Mutating a nanobody against a Litorimonas diphosphokinase

The target is 2-amino-4-hydroxy-6-hydroxymethyldihydropteridine diphosphokinase from Litorimonas.

Target sequence: MNKKMNVAYIALGGNLSNPETTFCQAVAEMRRSEIEIIGVSSLWHSPAWPPELGHPDYVNAALKVETSLTAKNLLSRLHALEALLGRKRSVLNAPRALDLDIIDFAGEVEVNSPILPHPRAHLRAFVLLPIWEIESTWTHPTLHKTSVELLSELPSEDVLDHAVIKRHWLDS

Starting nanobody, numbered sequentially along the chain: QVQLVESGGGLVQAGGSLRLSCAASGFTFSILVEAWYRQAPGKEREWVAAIYSADGDIKYADSVKGRFTISRDNAKNTVYLQMNSLKPEDTAVYYCYVLSRDNYWGQGTQVTVSA

In silico complex, binder last:
């Protein structure tokens, strides 16, 4: 059966004490929800912002997925996962809820809900680095630049302080 | 096995020049950016210059603009830092750095600029 499949890129983020576990749970739920994972980045360490506040550093990843969902329905599913798996409680450290963002959906350009491509992805090393890792030829749909070209436009300090912390974190 | 081998450090008088080299080998994944850092005694390591692989874009820290030049020889897989008009405050251990899938650091080479 031939069904229209859309390729999308999803960013994951969190600074909760065990983001790897939360990300694994999110991926498991995606697989049950018509979202096929066809590429997965490493876990990347991102410095907390603003640095002077002492928040925990972030862990970020990206997924390349295939789905028959529309961008709107995909976003709705990602929001449901954020609600299911995210926690908002400030104690010693302000743990970050699970963040799931659609970065690019089939190269579509949309100015309403959802805004496509993500309106700030090109400004964020923590998005661009995982995408570069899983698809070095990915090209921003409206800027027509690769991840590396976009990364080179950022202040170098904002790029150079990122690092992979774990390459193989999914059990599939 | 990834290796970064620095060379070219030494002792030089203020106003002099040195050229640092970093030969890179053993990478199995694309290199995103190659950079130089330095660390003076009692100070934190600081970024000096960077060159990005895809477009060859080059960036410098303000303290070295106009005096230092980063360049790359693709045939030798080597990155250079040409340091001109050296000042005593440029005295530091200079480190080669590569960002790829991981962060890679060289062992460092000492640059000492005497007054």
């Amino acid at each position: 059966m031939n069904k229209k499949m859309n390729v999308a890129y999803i960013a994951l983020g969190g600074n909760l004490s065990n983001p790897e576990t939360t990300f694994c749970q999110a991926v498991a739920e995606m697989r049950r929800s018509e979202i096929e994972i066809i590429g997965v980045s490493s876990l990347w360490h991102s410095p907390a912002w603003p640095p002077e506040l002492g928040h925990p550093d972030y862990v970020n990843a990206a997924l390349k997925v295939e789905t028959s969902l529309t961008a709107k329905n995909l976003l709705s599913r990602l929001h449901a996962l954020e609600a299911l798996l995210g926690r908002k409680r400030s104690v010693l450290n302000a743990p970050r809820a699970l963040d799931l963002d659609i970065i690019d959906f089939a190269g579509e350009v949309e100015v309403n809900s959802p805004i496509l491509p993500h309106p700030r992805a090109h400004l964020r090393a923590f998005v661009l680095l995982p995408i570069w890792e899983i698809e070095s030829t990915w090209t921003h749909p409206t800027l027509h630049k690769t991840s590396v070209e976009l990364l080179s436009e950022l202040p170098s300090e904002d790029v150079l302080d990122h690092a992979v912390i774990k390459r193989h974190w999914l059990d599939s | 096995q990834v290796q970064l081998v620095e060379s070219g450090g030494g002792l030089v008088q203020a106003g002099g020049s040195l050229r640092l080299s970093c030969a890179a080998s053993g990478f199995t994944f694309s290199i995103l950016v190659e950079a130089w850092y330095r660390q003076a005694p009692g100070k934190e390591r600081e970024w000096v210059a960077a060159i990005y692989s895809a477009d060859g874009d080059i960036k410098y820290a303000d303290s070295v603009k106009g005096r230092f030049t980063i360049s790359r020889d693709n045939a030798k897989n080597t990155v250079y830092l040409q340091m001109n008009s050296l000042k005593p405050e440029d005295t530091a251990v200079y480190y080669c750095y590569v960002l790829s899938r991981d962060n890679y650091w060289g062992q460092g080479t000492q640059v000492t600029v005497s007054a």

Every structure and outcome here is a computed prediction, with nothing measured in a lab.

Round 1. Problem: Does F29I, in CDR1 of the starting design, compromise recognition of the target? Solution: Yes, predicted recognition is badly compromised. F29 rests against target W132 and E133, whereas the isoleucine variant has no reliable binding pose. Both side chains are hydrophobic, so the site probably needs the reach or flat face of the ring. The starting design remains the reference, the best so far.

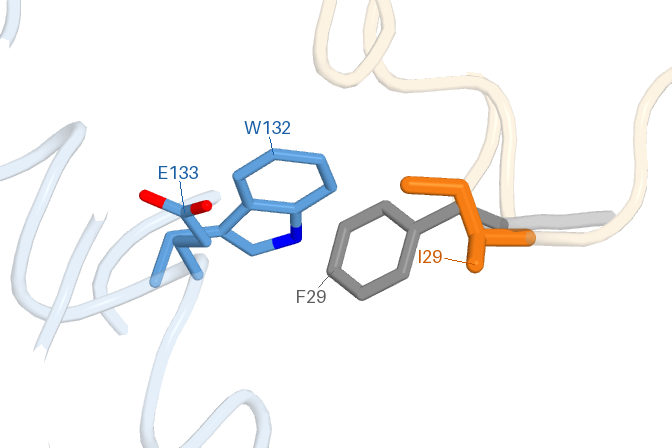
F29I near target W132 and E133, with the old side chain gray, the new one orange and target residues blue. These views use one predicted model apiece and draw its polar contacts as dashes; some don't hold up in repeat predictions, and the text doesn't count them.

Round 2. Problem: If D102G were made in CDR3, would binding suffer? Solution: No, predicted binding actually improves. Either residue only grazes target V164, and the changes lie elsewhere. Binder N103 gains a hydrogen bond to the V164 backbone, and binder Y52 gains packing on target V148 and L151. Binder R101 no longer sits close to the like charge of target R167, while binder W47 loses target E157. Glycine's flexibility may let the loop settle better. D102G joins the reference.

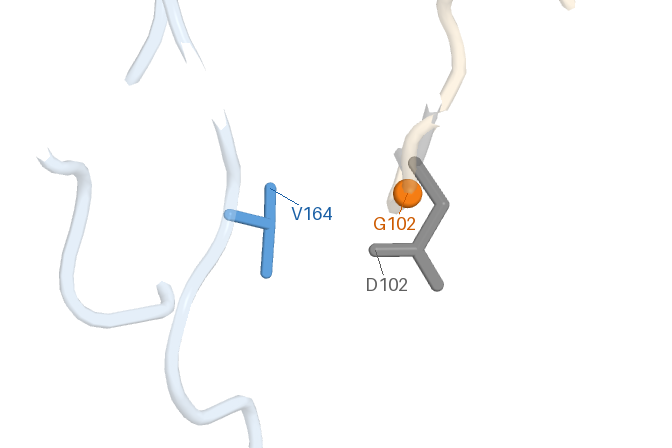
D102G beside target V164.

Round 3. Problem: Is the CDR3 variant N103S worse at binding than the reference? Solution: Yes, it is predicted to be far worse. N103 hydrogen-bonds to the backbone of target H162 and V164 and lies against A163, but the serine variant cannot be placed with confidence. Serine is probably too short to bridge this stretch of backbone as the amide does. N103 stays.

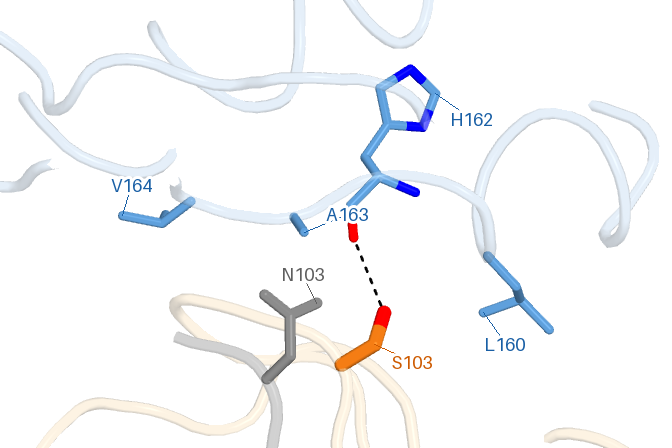
N103S with target L160, H162, A163 and V164.

Round 4. Problem: What's the binding outcome of S53V in CDR2 together with N103T? Solution: A large predicted reduction. Position 53 has no lasting target contact before or after. T103 still touches target A163 but loses the hydrogen bonds to H162 and V164, and binder Y52 and A54 both come off target V148. Either mutation could be responsible, and neither is kept.

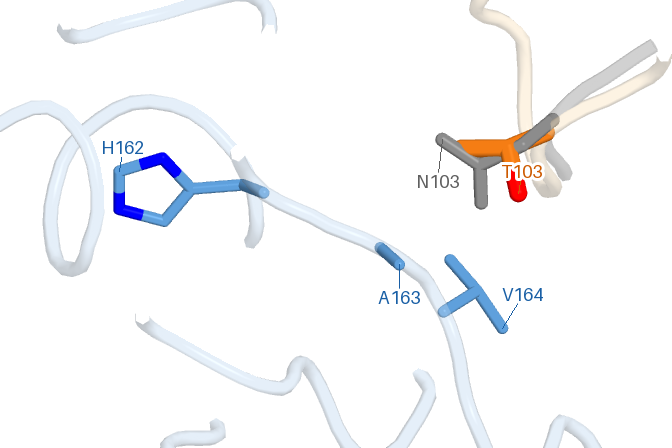
N103T with target H162, A163 and V164.

Round 5. Problem: Can I order A54E, in CDR2, without worrying about losing binding? Solution: Yes, as far as the prediction goes, binding should improve. Alanine only packs against target V148. Glutamate keeps that contact and adds a hydrogen bond to target T146, whose hydroxyl suits a carboxylate partner, though this does not prove that the bond causes the gain. A54E is carried forward alongside D102G.

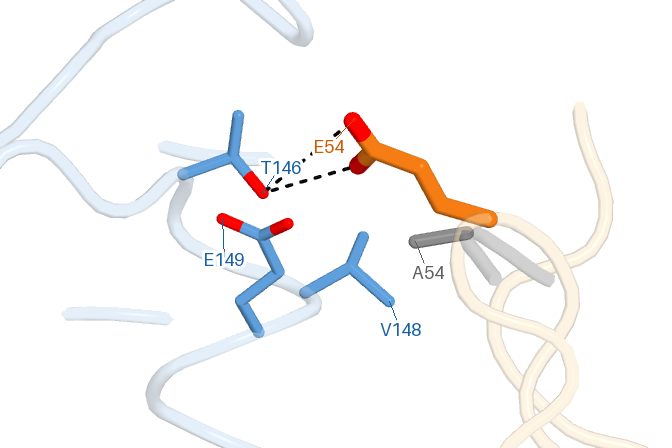
A54E with target T146, V148 and E149.

Round 6. Problem: Does D57N in CDR2, combined with N103R, compromise recognition? Solution: No, predicted recognition is essentially unaffected. N57 keeps aspartate's hydrogen bond and packing with target S152. R103 trades the bonds to target H162 and V164 for one to the D161 backbone, and lies along D161, H162 and A163. Binder R101 now pairs backbones with V164, and binder K59 bonds to the target L154 backbone. These gains may offset the loss of hydrogen bonds from binder R101 and Y104 to target R167, and of binder L99's packing on target W44. The reference is unchanged.

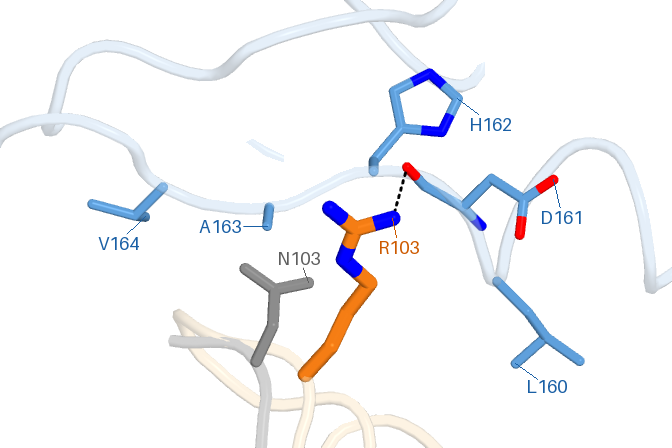
N103R with target L160, D161, H162, A163 and V164.

Round 7. Problem: If N103S were made now, with E54 in place, would binding suffer? Solution: Yes, predicted binding suffers greatly. Serine holds the backbone hydrogen bond to target H162 but gives up V164 and A163, while binder L99 shifts from target W44 to L160. A short hydroxyl side chain again seems a poor substitute for the amide, and N103 is retained.

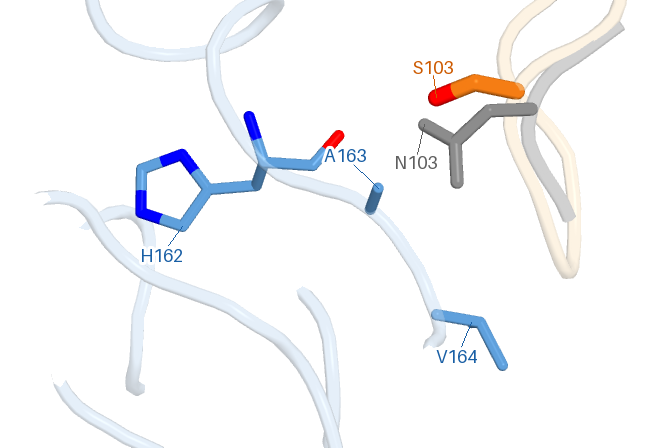
N103S with target H162, A163 and V164.

Round 8. Problem: Is the E54W variant worse at binding than the reference? Solution: Yes, far worse in the prediction. Glutamate bonds to target T146 and touches V148, whereas tryptophan leaves no dependable pose. Since little alanine also fits here, the likely trouble is the bulk of the indole ring. E54 stays.

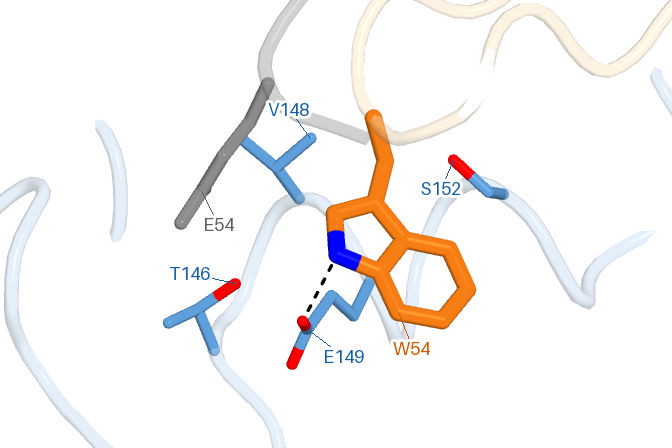
E54W with target T146, V148, E149 and S152.

Round 9. Problem: What's the binding outcome of V33T in CDR1? Solution: A steep predicted reduction. V33 packs against target L160, as do binder A35, Y37, W47 and Y97, and the threonine variant has no convincing pose. Threonine is nearly valine's shape, so the likely cost is putting a hydroxyl into this hydrophobic cluster. Valine is kept.

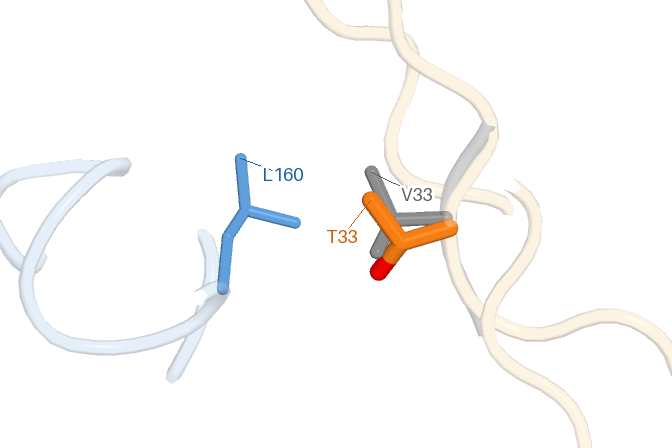
V33T near target L160, with the variant laid onto the earlier design's pose.

Round 10. Problem: Can I order Y104M, in CDR3, without worrying about losing binding? Solution: No, binding is predicted to drop sharply. Y104 hydrogen-bonds to target R167, while methionine, which lacks the hydroxyl, makes no consistent target contact. That bond also disappears in round 6 without a net penalty, so the ring may matter too, perhaps by supporting the loop. Y104 stays.

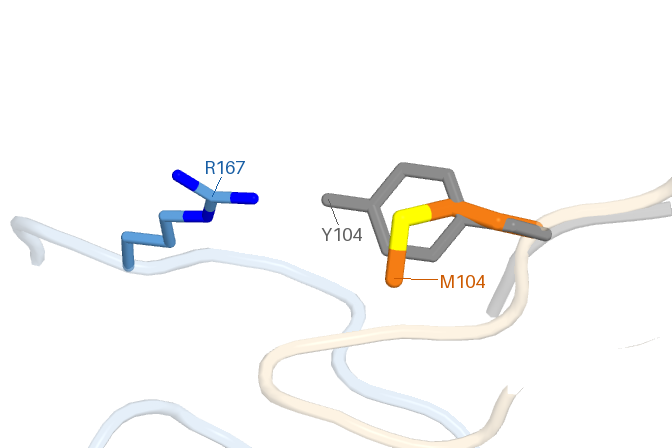
Y104M near target R167.

Round 11. Problem: Does E54G compromise recognition? Solution: No, predicted recognition is about the same. Glycine gives up both the hydrogen bond to target T146 and the packing on V148, and binder D55 loses its hydrogen bond to target S152. The T146 bond thus looks dispensable, and the contacts do not explain why glycine matches glutamate when alanine falls short. The reference keeps E54.

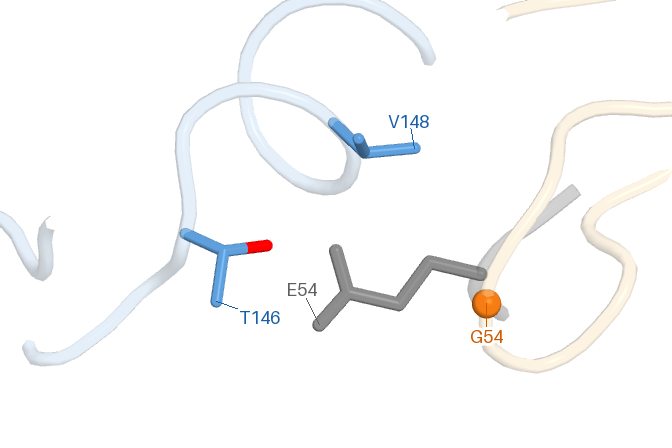
E54G with target T146 and V148.

Round 12. Problem: If D55I and D57K were made together in CDR2, would binding suffer? Solution: No, it is predicted to improve. Both aspartates give up hydrogen bonds to target S152. I55 instead packs on target V148 and E149, while E54 leaves V148. K57 still lies against S152, and binder K59 gains a hydrogen bond to the target L154 backbone. This helix carries the acidic E149 and E153, so replacing negative charges with a hydrophobic and a positive side chain plausibly suits it. Neither mutation can be credited alone, and both join the reference.

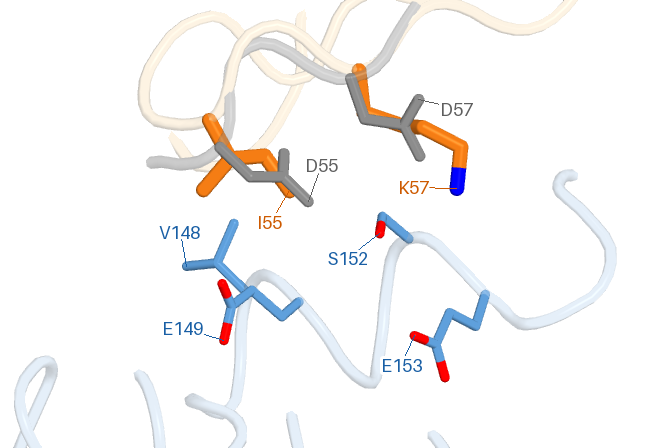
D55I and D57K with target V148, E149, S152 and E153.

Round 13. Problem: Is the CDR3 variant with R101L and N103Y worse at binding than the reference? Solution: Yes, it is predicted to be worse. L101 still touches target E133 and R167 and gains packing and a backbone hydrogen bond with V164, but the salt bridge to E133 and the backbone bond to R167 are gone. Y103 keeps only the packing on target A163. Binder Y104 also loses target R167, and binder A35 loses target L160. The missing polar contacts are a plausible cause, though the mutations cannot be separated. Neither is kept.

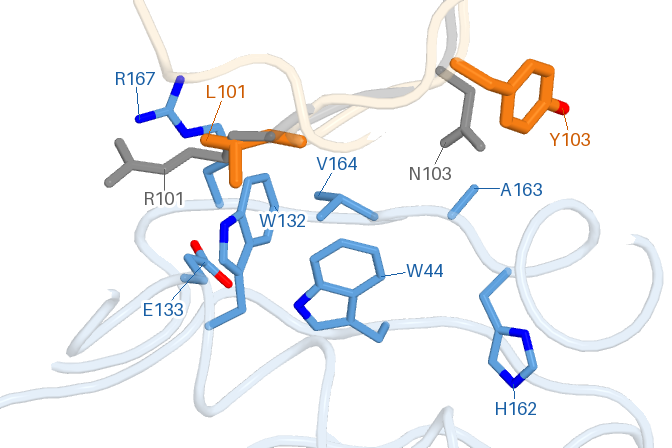
R101L and N103Y with target W44, W132, E133, H162, A163, V164 and R167.

Round 14. Problem: What's the binding outcome of K59F in CDR2? Solution: No meaningful predicted shift. Lysine hydrogen-bonds to the backbone of target S152 and L154. Phenylalanine cannot, and instead packs on S152, which binder K57 no longer touches. The lysine's bonds may be exposed to water and worth little, or the ring may compensate. K59 remains.

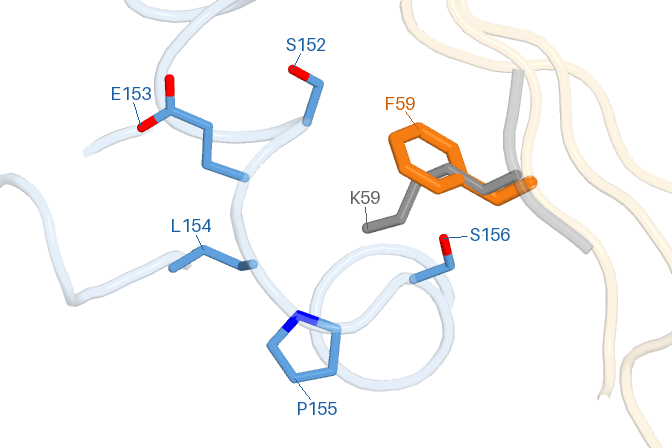
K59F with target S152, E153, L154, P155 and S156.

Round 15. Problem: Can I order S30R with L32R, both in CDR1, without worrying about losing binding? Solution: No, predicted binding falls a long way. S30 only brushes target W132, while L32 nestles against W132, V148 and L151. With both arginines, no reliable pose emerges. A charge forced into leucine's hydrophobic patch is the natural suspect, but L32R is not tested alone. Both mutations are dropped.

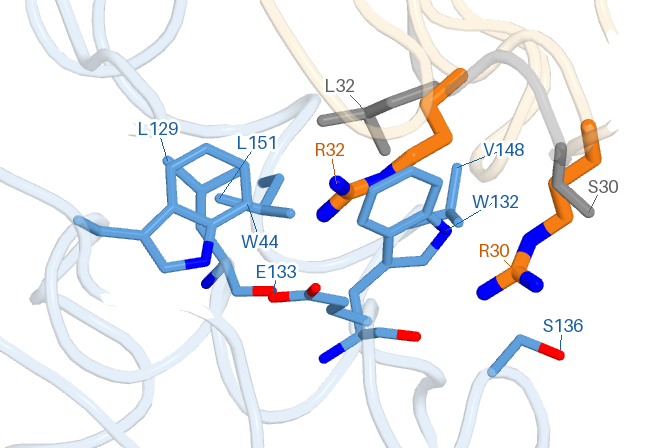
S30R and L32R with target W44, L129, W132, E133, S136, V148 and L151, the variant laid onto the earlier design's pose.

Round 16. Problem: Does Y97D with L99F, both in CDR3, compromise recognition? Solution: Yes, severely, according to the prediction. Y97 packs on target L160 and hydrogen-bonds to its backbone, and L99 lies against target W44 and V159. The variant cannot be confidently placed. Aspartate puts a short, charged group by L160, and phenylalanine may crowd leucine's space, so either could be at fault. Neither is kept.

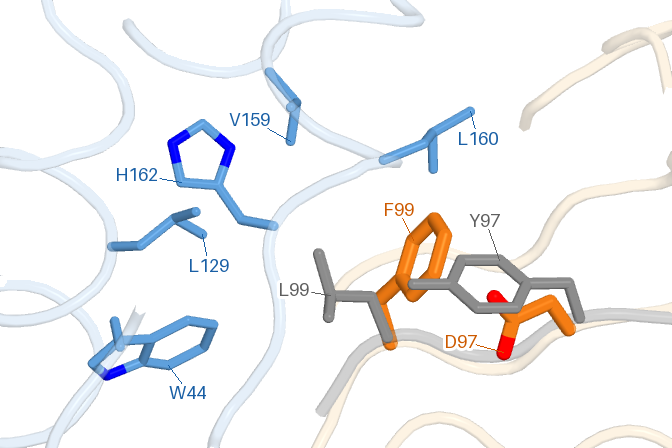
Y97D and L99F with target W44, L129, V159, L160 and H162, the variant laid onto the earlier design's pose.

Round 17. Problem: If S100R were made in CDR3, would binding suffer? Solution: Yes, it is predicted to suffer. Serine only skims target W44, W132 and V164, and arginine only skims W44 and W132. However, binder F29 loses its packing on target W132 and E133, and binder R101 its packing on target R167. The long side chain seems to unsettle its neighbors while adding little itself. S100 stays.

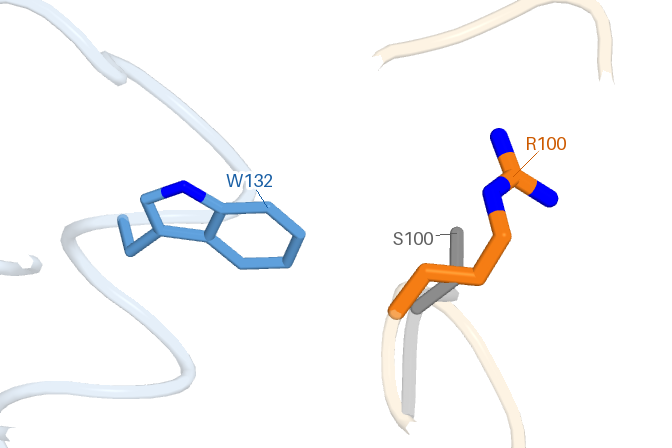
S100R beside target W132.

The best design is the reference from round 12, carrying A54E, D55I, D57K and D102G. It has a confidently modelled interface and is predicted to bind far better than the starting nanobody.

Final sequence: QVQLVESGGGLVQAGGSLRLSCAASGFTFSILVEAWYRQAPGKEREWVAAIYSEIGKIKYADSVKGRFTISRDNAKNTVYLQMNSLKPEDTAVYYCYVLSRGNYWGQGTQVTVSA

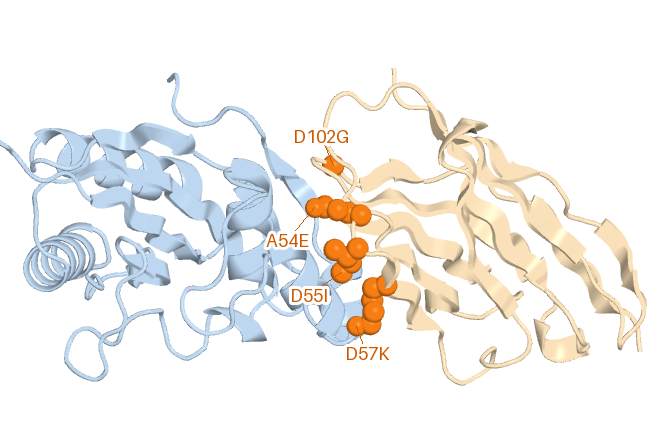
The whole final complex, with the target pale blue, the binder pale orange and side chains that differ from the start as orange spheres.

The predictions favor a binder that covers the target's hydrophobic patches with closely fitting side chains. Target W132 is met by aromatic F29 and by L32, which also reaches V148 and L151. Target L160 is surrounded by nonpolar V33 and A35 and aromatic Y37, W47 and Y97, and binder L99 covers target W44 and V159.

In CDR3, they favor N103 for bonding to the backbone of target H162 and V164, R101 for its salt bridge to target E133, and Y104 beside target R167, with a small residue at 100 and glycine at 102. In CDR2, where Y52 lies on target V148, L151 and S152, they favor the hydrophobic I55 and positive K57 over a pair of aspartates. Binder position 54 takes glutamate or glycine, and 59 lysine or phenylalanine.

The predictions argue against isoleucine at binder position 29, a hydroxyl at 33, great bulk at 54, arginine at 100, serine at 103 and methionine at 104. On the weaker evidence of paired mutations, they also discourage charges at 32 and 97, and threonine or tyrosine at 103.